# A Nanobody Against a Helix-Turn-Helix Transcriptional Regulator from Providencia

Target, the helix-turn-helix transcriptional regulator from Providencia (possibly one domain of it): MHIAKKKNIYALLGNHLRKARVSKGLSGNELGSIIHLSQQQVSRYELGINKLSLDKLIEIVIFLDIDINEITKIIAKQVEYEKMS

Starting nanobody, numbered sequentially from its first residue: QVQLVESGGGLVQAGGSLRLSCAASGSILSDRDVGWYRQAPGKQRELVAAITKNDYPLYADSVKGRFTLSRDNAKNTVYLQMNSLKPEDTAVYYCNVLAPGRYWGQGTQVTVSS

Modelled complex:
């Protein structure tokens, strides 16, 4: 079996946050203005290039009204993936 | 689609206050996230304050502590209370729902003189 490419939890979370932002019709700049990040910082978090702090994740989840169970599922899947490696 | 009408703008001295209103025509705002935007001449429109459908308000750094969002579901209206106004707050203010495919109204002019 080839070694599977390790998934970046921050990229998985970032993608979910991006989808939620887009569903609200918000640009990255608009989201950033409310959560105190530049458009570039928002983009980096959404791509998982930068590691999103827990404080900032909570702020975004509240603002975008993200179902916390979706965040929990992402984390749970990563935990299971790490156990199998 | 939700059509929103902004009102309450005007000319005010620096340090003064204004209250902007965002009223929906023919639709319900109580289940919507609503944002206030502003656009100064030659600038891009920016989101400065938002209130979620669960009545959780958030503010850009430039207005935090001076602006307050509130919702009156009985009147189907969202208010932006603007205190301690500065000349740099001068802009056309727009409200809108946070959703894709929205369109913009005329806005309401706020002019803050020194």
């Amino acid at each position: 079996m080839h070694i599977a490419k390790k998934k970046n939890i921050y990229a998985l979370l970032g993608n979910h946050l991006r989808k939620a932002r887009v569903s609200k019709g918000l640009s990255g700049n608009e989201l950033g203005s409310i959560i105190h990040l530049s458009q570039q910082q928002v983009s980096r978090y959404e791509l998982g290039i930068n590691k999103l702090s827990l404080d900032k994740l909570i702020e975004i989840v509240i603002f975008l009204d993200i179902d916390i169970n979706e965040i929990t599922k992402i984390i749970a899947k990563q935990v299971e993936y790490e156990k199998m490696s | 689609q939700v059509q929103l009408v902004e009102s309450g703008g005007g000319l005010v001295q620096a340090g003064g206050s204004l209250r902007l209103s965002c009223a929906a025509s023919g639709s319900i705002l109580s289940d919507r996230d609503v944002g206030w935007y502003r656009q100064a001449p030659g600038k891009q429109r920016e989101l400065v304050a938002a209130i979620t459908k669960n009545d959780y308000p958030l503010y850009a750094d430039s207005v935090k502590g001076r602006f307050t969002l509130s919702r009156d579901n009985a009147k189907n209206t969202v208010y932006l209370q603007m205190n301690s106004l500065k000349p740099e707050d001068t802009a056309v203010y727009y409200c809108n729902v946070l959703a894709p495919g929205r369109y913009w109204g005329q806005g309401t002019q706020v002019t803050v003189s020194s």

Structures and effects alike are computed rather than measured: each effect reported here reflects how favorably a structure prediction model rates the interface, and whether any of these designs really binds is unknown.

## 1. Lys53Asn + Ala99Tyr

The first round changed one residue in CDR2 and one in CDR3 of the nanobody. Lys53 formed a salt bridge with the target's Asp65. Ala99 contributed through its backbone, which hydrogen-bonded to the backbone of the target's Lys24.

Computed binding went down, and the starting design remained the best design so far. The model did not place the variant firmly enough for its new contacts to be read. A likely factor is charge: asparagine is neutral and cannot replace lysine's salt bridge with Asp65. The tyrosine arrived in the same round, so its share is unknown.

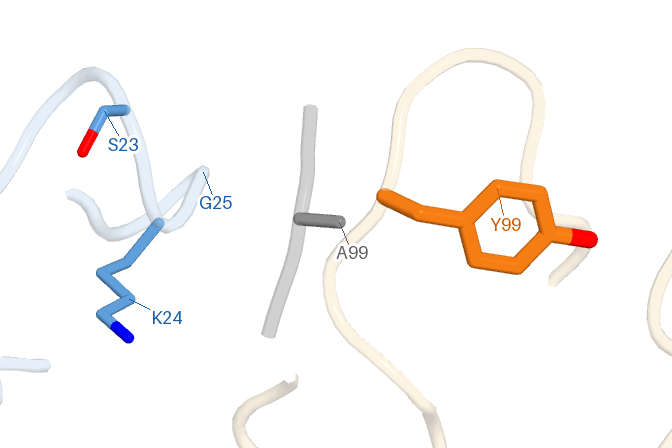
Ala99Tyr laid onto the earlier design's pose, with the old side chain in gray, the new one in orange and the target's Ser23, Lys24 and Gly25 in blue. These views use one predicted model apiece and draw its polar contacts as dashes; the text counts only contacts that most of the models share.

## 2. Arg32Tyr + Ala99Gln

This round returned to Ala99, whose backbone bonded to that of the target's Lys24, and paired it with Arg32 in CDR1, which had no steady contact with the target.

Computed binding was essentially unchanged, so neither substitution was kept. Tyr32 still made no steady contact, while Gln99 preserved the backbone hydrogen bond to Lys24. That bond does not depend on the side chain, which probably explains why the longer, polar glutamine could be accommodated without disturbing it.

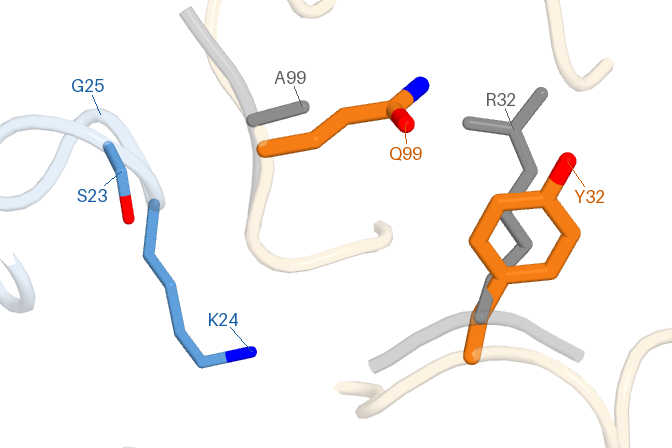
Ala99Gln and Arg32Tyr, with the target's Ser23, Lys24 and Gly25.

## 3. Asp33Glu + Leu98Arg

Asp33, in CDR1, formed a salt bridge with the target's Lys24. Leu98, in CDR3, packed against the ring of the target's Phe63. The round lengthened the acid by one carbon and exchanged the leucine for a positively charged arginine.

The result was a fall in computed binding, and the starting design stayed in place. No dependable contacts could be assigned to either new residue. Arginine probably suits this spot poorly because it puts a charge where a greasy side chain had met an aromatic ring. Whether the longer acid also did harm cannot be separated out.

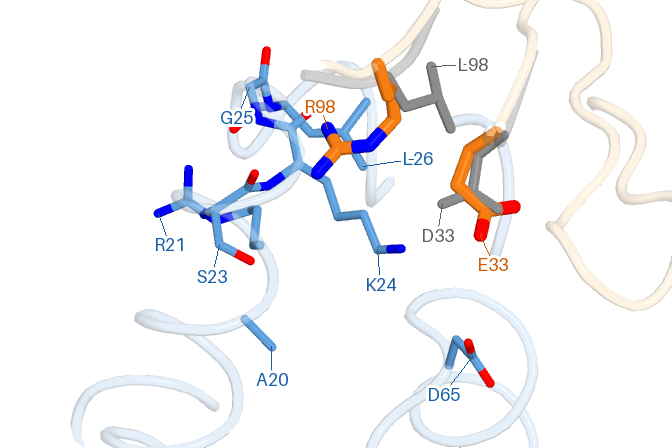
Leu98Arg and Asp33Glu laid onto the earlier design's pose, near target residues including Lys24, Leu26 and Asp65.

## 4. Tyr59Lys + Leu98Val

Leu98, packed on the target's Phe63, was next shortened to valine. Alongside it, Tyr59 at the end of CDR2 became lysine; the tyrosine had made only slight contact with the target's Ser33, Ile34 and His36.

Computed binding again went down, leaving the starting design as the best so far. The variant's placement was too uncertain to show what Lys59 or Val98 touched. Valine is still hydrophobic, so polarity alone does not account for the loss, and the contacts leave the cause open.

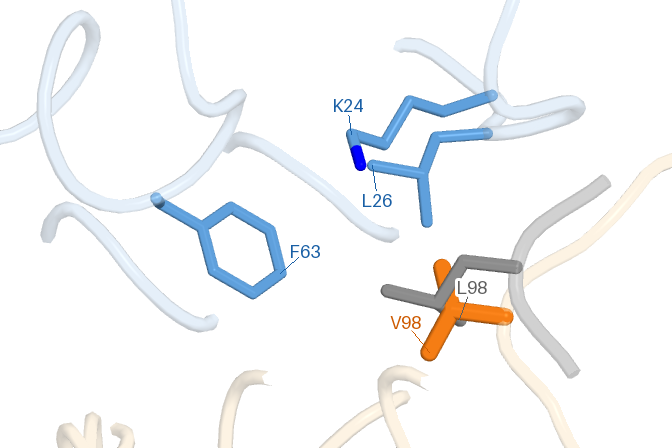
Leu98Val, with the target's Lys24, Leu26 and Phe63.

## 5. Asp33Ile + Thr52Ile

Both substitutions introduced isoleucine. Asp33 held the salt bridge with the target's Lys24, and Thr52, in CDR2, packed against the target's Phe63.

This pair, too, lowered computed binding and was set aside. The contacts of the new side chains could not be read with confidence. An uncharged isoleucine cannot pair with Lys24, so the lost salt bridge is a reasonable suspect, though the change at position 52 may have contributed.

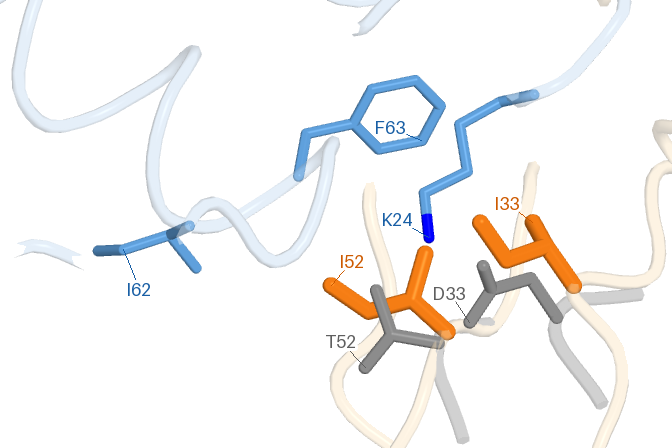
Thr52Ile and Asp33Ile, with the target's Lys24, Ile62 and Phe63.

## 6. Thr52Asn + Arg102Lys

Thr52 still packed on the target's Phe63. Arg102, near the end of CDR3, hydrogen-bonded to the backbone of the target's Gly25 and formed a salt bridge with its Glu30. The round placed asparagine at 52 and lysine at 102.

Computed binding went up by a large margin, and both substitutions were carried forward in a new best design. Asn52 kept its packing on Phe63 and added side-chain hydrogen bonds to the backbone of Ile62 and Phe63. Lys102 kept the bond to Gly25 but not the salt bridge with Glu30. Nearby, Lys53 now packed on Asp65, Tyr56 on Phe63 and Leu58 on Glu59. The new hydrogen bonds from Asn52 are the likeliest source of the gain, but the two substitutions were never tested apart.

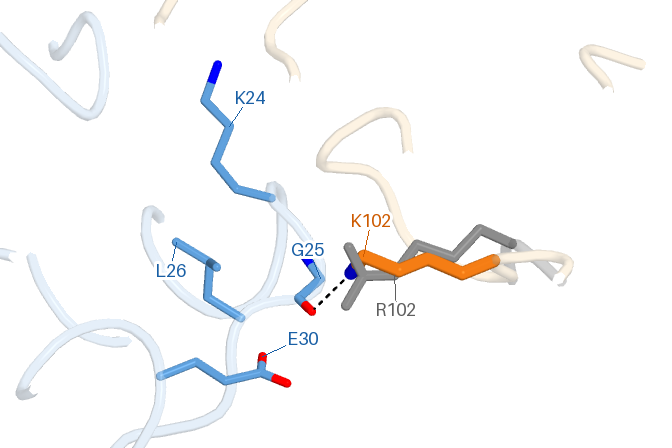
Arg102Lys, with the target's Lys24, Gly25, Leu26 and Glu30.

## 7. Asn54Met + Pro100Val

In the new best design, Asn54 of CDR2 lay at the edge of contact with the target's Asp65, and Pro100 of CDR3 packed on its Ser23. These became methionine and valine.

Computed binding dropped sharply, so Asn54 and Pro100 were retained. Met54 touched Asp65 only marginally, and Val100 made faint contact with Val22 and Gly25 in place of the packing on Ser23. Lys53 no longer packed on Asp65, nor Leu98 on Lys24. One plausible reason is polarity: methionine offers no polar group to the acidic Asp65. The valine may matter as much.

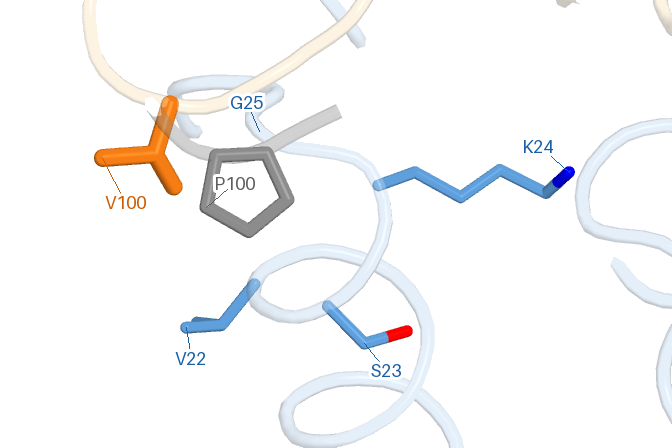
Pro100Val, with the target's Val22, Ser23, Lys24 and Gly25.

## 8. Leu58Ile + Tyr59Arg

Leu58, in CDR2, packed on the target's Ile34, Glu59 and Phe63. Its neighbor Tyr59 now had a backbone hydrogen bond to the target's His36. The leucine was changed to its isomer isoleucine and the tyrosine to arginine.

The pair brought computed binding down, and the best design so far was unchanged. Ile58 packed on the same three residues as before. Arg59, however, lost the backbone bond and only grazed Ile34 and His36, while Lys53 lost its packing on Asp65. Those losses are the clearest visible explanation, although a subtler effect of Ile58 cannot be excluded.

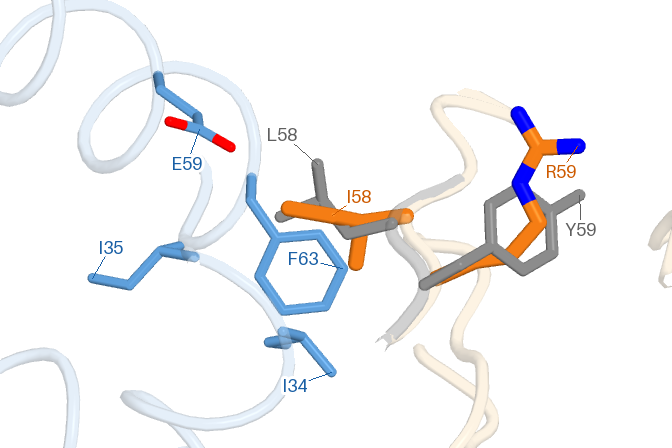
Leu58Ile and Tyr59Arg, with the target's Ile34, Ile35, Glu59 and Phe63.

## 9. Leu58Phe + Leu98Tyr

Here two leucines gave way to aromatic residues. Leu58 packed on the target's Ile34, Glu59 and Phe63; Leu98 packed on its Lys24, Leu26 and Phe63.

Computed binding went down by a large step, and both leucines stayed. Phe58 packed on Ser33 and Ile34 but no longer on Glu59 or Phe63. Tyr98 kept only Leu26, and Tyr56 lost its contact with Phe63. The larger rings probably fit less well around Phe63 than the leucines did.

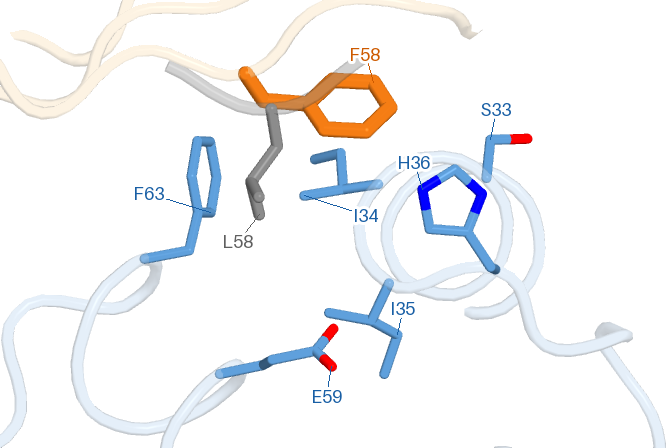
Leu58Phe, with target residues including Ser33, Ile34, Glu59 and Phe63.

## 10. Asn52Phe + Leu98Trp

Asn52 hydrogen-bonded to the backbone of the target's Ile62 and Phe63 and also packed on Phe63. Leu98 packed on Lys24, Leu26 and Phe63. Both positions received large aromatic side chains.

A large fall in computed binding followed, and neither substitution was adopted. The model gave no trustworthy picture of the new contacts. Phenylalanine's side chain cannot form the hydrogen bonds that asparagine made, which probably contributed; the bulk of Trp98 may have added to the problem.

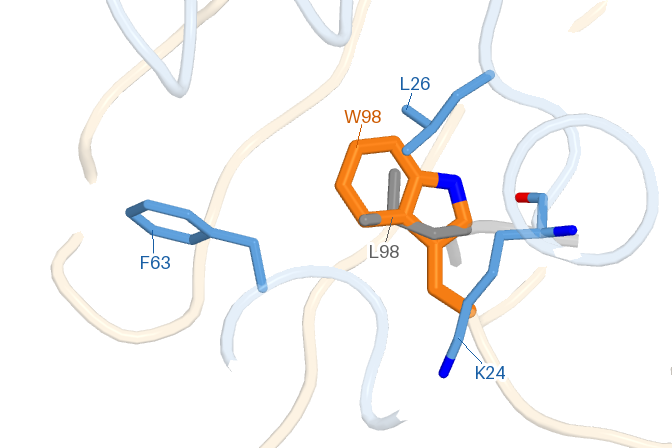
Leu98Trp, with the target's Lys24, Leu26 and Phe63.

## 11. Asp33Asn + Asn52Asp

This round swapped an acid for its amide at one position and an amide for its acid at the other. Asp33 formed the salt bridge with the target's Lys24; Asn52 bonded to the backbone of Ile62 and Phe63 and packed on Phe63.

Computed binding fell far below that of the best design so far, which was kept. The variant's contacts could not be resolved. The shapes barely change in these swaps, so charge is the probable issue: Asn33 cannot form a salt bridge with Lys24. How much Asp52 added is unknown.

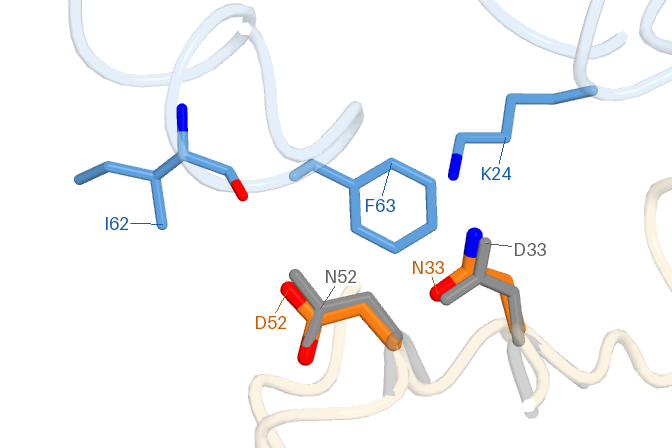
Asn52Asp and Asp33Asn laid onto the earlier design's pose, with the target's Lys24, Ile62 and Phe63.

## 12. Ala50Met + Leu98Pro

Ala50, in CDR2, packed on the target's Phe63, and Leu98 packed on Lys24, Leu26 and Phe63. The alanine became the longer methionine and the leucine a proline.

Computed binding held level, so the best design so far was not replaced. Met50 packed on both Leu26 and Phe63, whereas Pro98 only skimmed Lys24 and Gly25. Asn52 gained a hydrogen bond to Asp65 and Lys102 a salt bridge with Glu30. Against that, Leu47 lost its backbone bond to Ser33, Lys53 its salt bridge with Asp65, and Ala99 its backbone bond to Lys24. The gains and losses may roughly have offset each other.

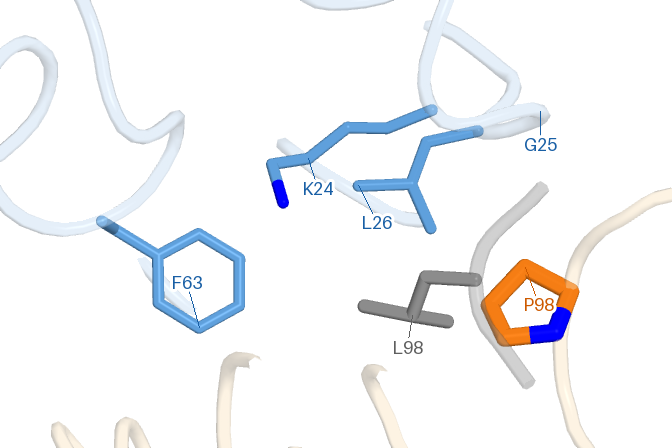
Leu98Pro, with the target's Lys24, Gly25, Leu26 and Phe63.

## 13. Tyr56Met + Leu58Thr

Two neighboring CDR2 contacts were altered together. Tyr56 packed on the target's Ile62 and Phe63, and Leu58 on its Ile34, Glu59 and Phe63.

Computed binding went down heavily, and the substitutions were dropped. Met56 kept Ile62 but lost Phe63; Thr58 kept Ile34 and Phe63 but lost Glu59. Asn52 also lost its packing on Phe63 and its bonds to the backbone of Ile62 and Phe63. Giving up an aromatic ring and a larger hydrophobic side chain probably weakened the packing here, but the round cannot say which mattered more.

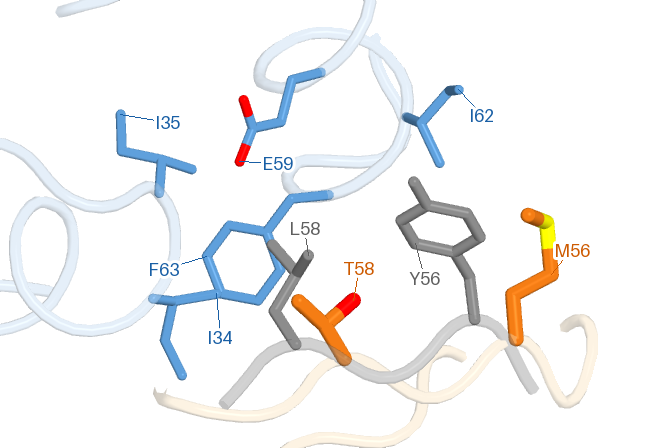
Leu58Thr and Tyr56Met, with the target's Ile34, Ile35, Glu59, Ile62 and Phe63.

## 14. Asp31Leu + Pro100Asp

Asp31, in CDR1, had no steady contact with the target. Pro100, in CDR3, packed on the target's Ser23. The round put leucine at 31 and aspartate at 100.

Computed binding went up, and both substitutions joined Asn52 and Lys102 in a new best design. Leu31 still had no steady contact, and Asp100 only brushed Gly25. Elsewhere, Asn52 gained a hydrogen bond to Asp65, Leu98 lost its packing on Lys24, and Lys53 came near Lys24, a pairing of like charges. These mixed changes do not clearly explain the improvement, and neither substitution can claim it alone.

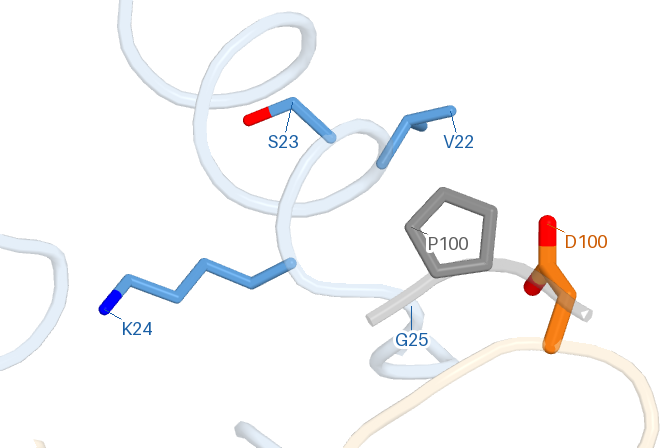
Pro100Asp, with the target's Val22, Ser23, Lys24 and Gly25.

## 15. Ile28Asp + Ala99Gln

In the updated design, Ala99 made only light contact with the target's Lys24 and Gly25. It was replaced by glutamine, together with Ile28 of CDR1, which had no steady contact, by aspartate.

There was no meaningful shift in computed binding, and neither substitution was taken up. Asp28 remained without a steady partner, while Gln99 formed a backbone-to-backbone hydrogen bond with Lys24. Why that added bond brought no net benefit is not evident from the contacts.

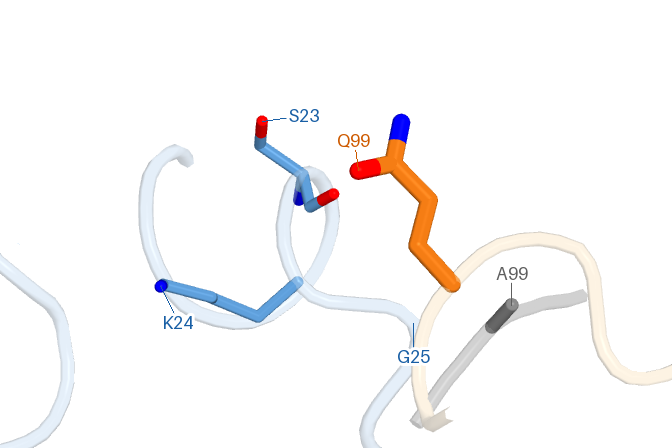
Ala99Gln, with the target's Ser23, Lys24 and Gly25.

## 16. Tyr59Phe + Ala99Thr

Tyr59 held a backbone hydrogen bond to the target's His36, and Ala99 lightly touched Lys24 and Gly25. The first substitution removed only a hydroxyl group; the second added a small, branched polar side chain.

Computed binding went down, so the best design so far kept Tyr59 and Ala99. Yet Phe59 retained the backbone bond and Thr99 the same light contacts. The contacts therefore do not explain the loss.

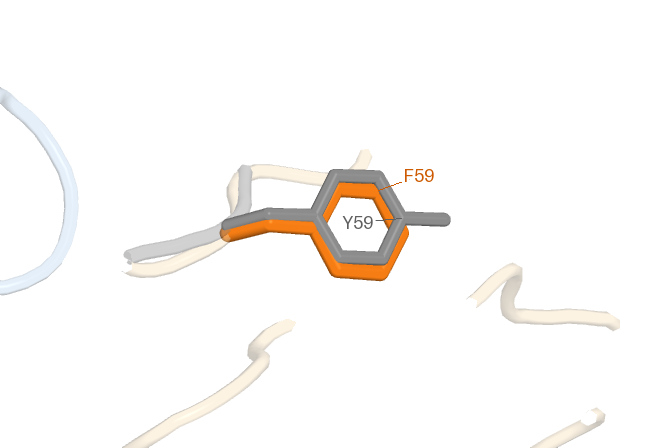
Tyr59Phe, with no target residue close enough to be drawn.

## 17. Asp33Glu + Ala50Tyr

Asp33 packed on the target's Lys24 and formed a salt bridge with it, while lying close to the like-charged Asp65. Ala50 packed on Phe63. Glutamate and tyrosine took their places.

The outcome was a steep decline in computed binding, and the design was left as it stood. Neither new residue could be placed reliably. Tyrosine is far larger than alanine, so crowding near Phe63 is a plausible cause; the longer acid at 33 may also have played a part.

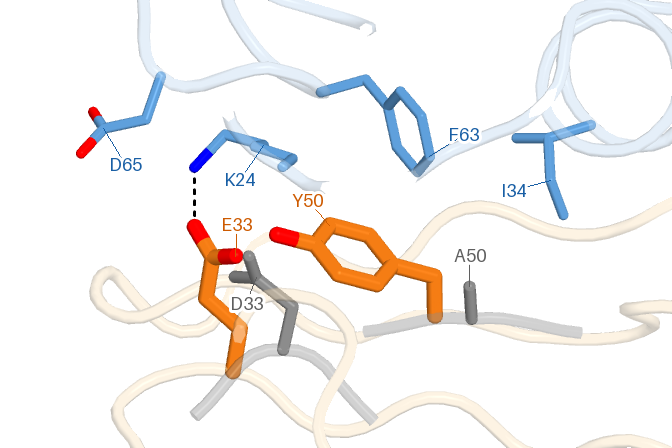
Asp33Glu and Ala50Tyr, with the target's Lys24, Ile34, Phe63 and Asp65.

## 18. Leu98Pro + Ala99Gln

The last round changed two adjacent CDR3 residues. Leu98 packed on the target's Leu26 and Phe63; Ala99 made light contact with Lys24 and Gly25.

Computed binding rose, and both substitutions were carried into the best design so far. Pro98 packed on Gly25 and Leu26, giving up Phe63. Gln99 packed on Lys24 and formed a backbone-to-backbone hydrogen bond with it. Lys53 no longer sat close to the like-charged Lys24. The fuller contact with Lys24 probably helped, but the gain belongs to the pair.

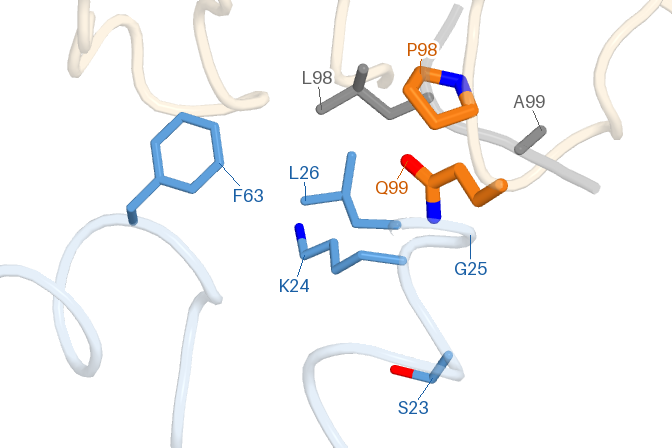
Leu98Pro and Ala99Gln, with the target's Ser23, Lys24, Gly25, Leu26 and Phe63.

## The final design

The design from the last round is the overall best, with computed binding far above the start. It carries Asp31Leu + Thr52Asn + Leu98Pro + Ala99Gln + Pro100Asp + Arg102Lys.

Final nanobody: QVQLVESGGGLVQAGGSLRLSCAASGSILSLRDVGWYRQAPGKQRELVAAINKNDYPLYADSVKGRFTLSRDNAKNTVYLQMNSLKPEDTAVYYCNVPQDGKYWGQGTQVTVSS

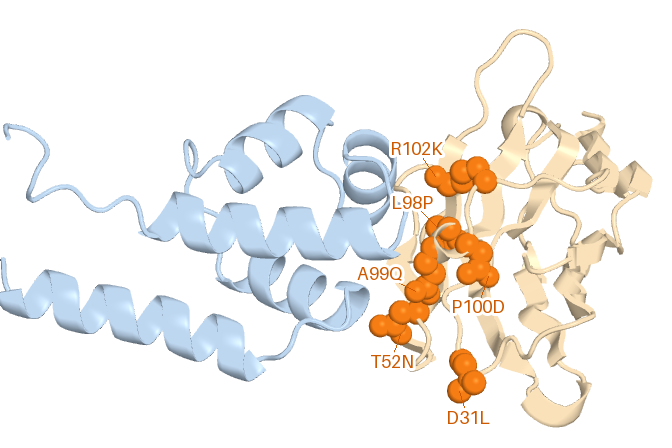
The whole final complex, with the target in pale blue, the nanobody in pale orange and the side chains that differ from the start as orange spheres.

## What this target wants from a binder

The predictions favor a nanobody that combines packing around the target's Phe63 with polar and charged contacts to Lys24, Asp65 and nearby backbone. Because substitutions were always made in pairs, these lessons describe tendencies rather than isolated effects.

In CDR1, they favor aspartate at position 33, facing Lys24. Glutamate, asparagine and isoleucine all appeared in losing pairs, so both the charge and the shorter length seem worth keeping.

In CDR2, asparagine is favored at 52, where it can bond to the backbone of Ile62 and Phe63 while packing on Phe63. Isoleucine, phenylalanine and aspartate there all accompanied losses. Lysine at 53 and asparagine at 54 suit the acidic Asp65. Tyrosine at 56 and leucine at 58 serve the hydrophobic patch; even isoleucine at 58 came with a loss. Position 50 favors a modest side chain: methionine was neutral in its pair, tyrosine was not. Tyrosine at 59 is the safer choice, though the reason is unclear.

In CDR3, position 98 accepted proline in one neutral pair and one improved pair, while arginine, valine, tyrosine and tryptophan all accompanied losses. Glutamine at 99 was neutral twice and then part of a gain; tyrosine and threonine fared worse in their pairs. Aspartate at 100 and lysine at 102 belong to improved pairs, and Lys102 in the final model reaches both the backbone of Gly25 and the side chain of Glu30.

What to avoid, on these predictions, is bulky aromatic side chains at 50, 52, 58 and 98, loss of the negative charge at 33, and loss of the polar groups facing Asp65.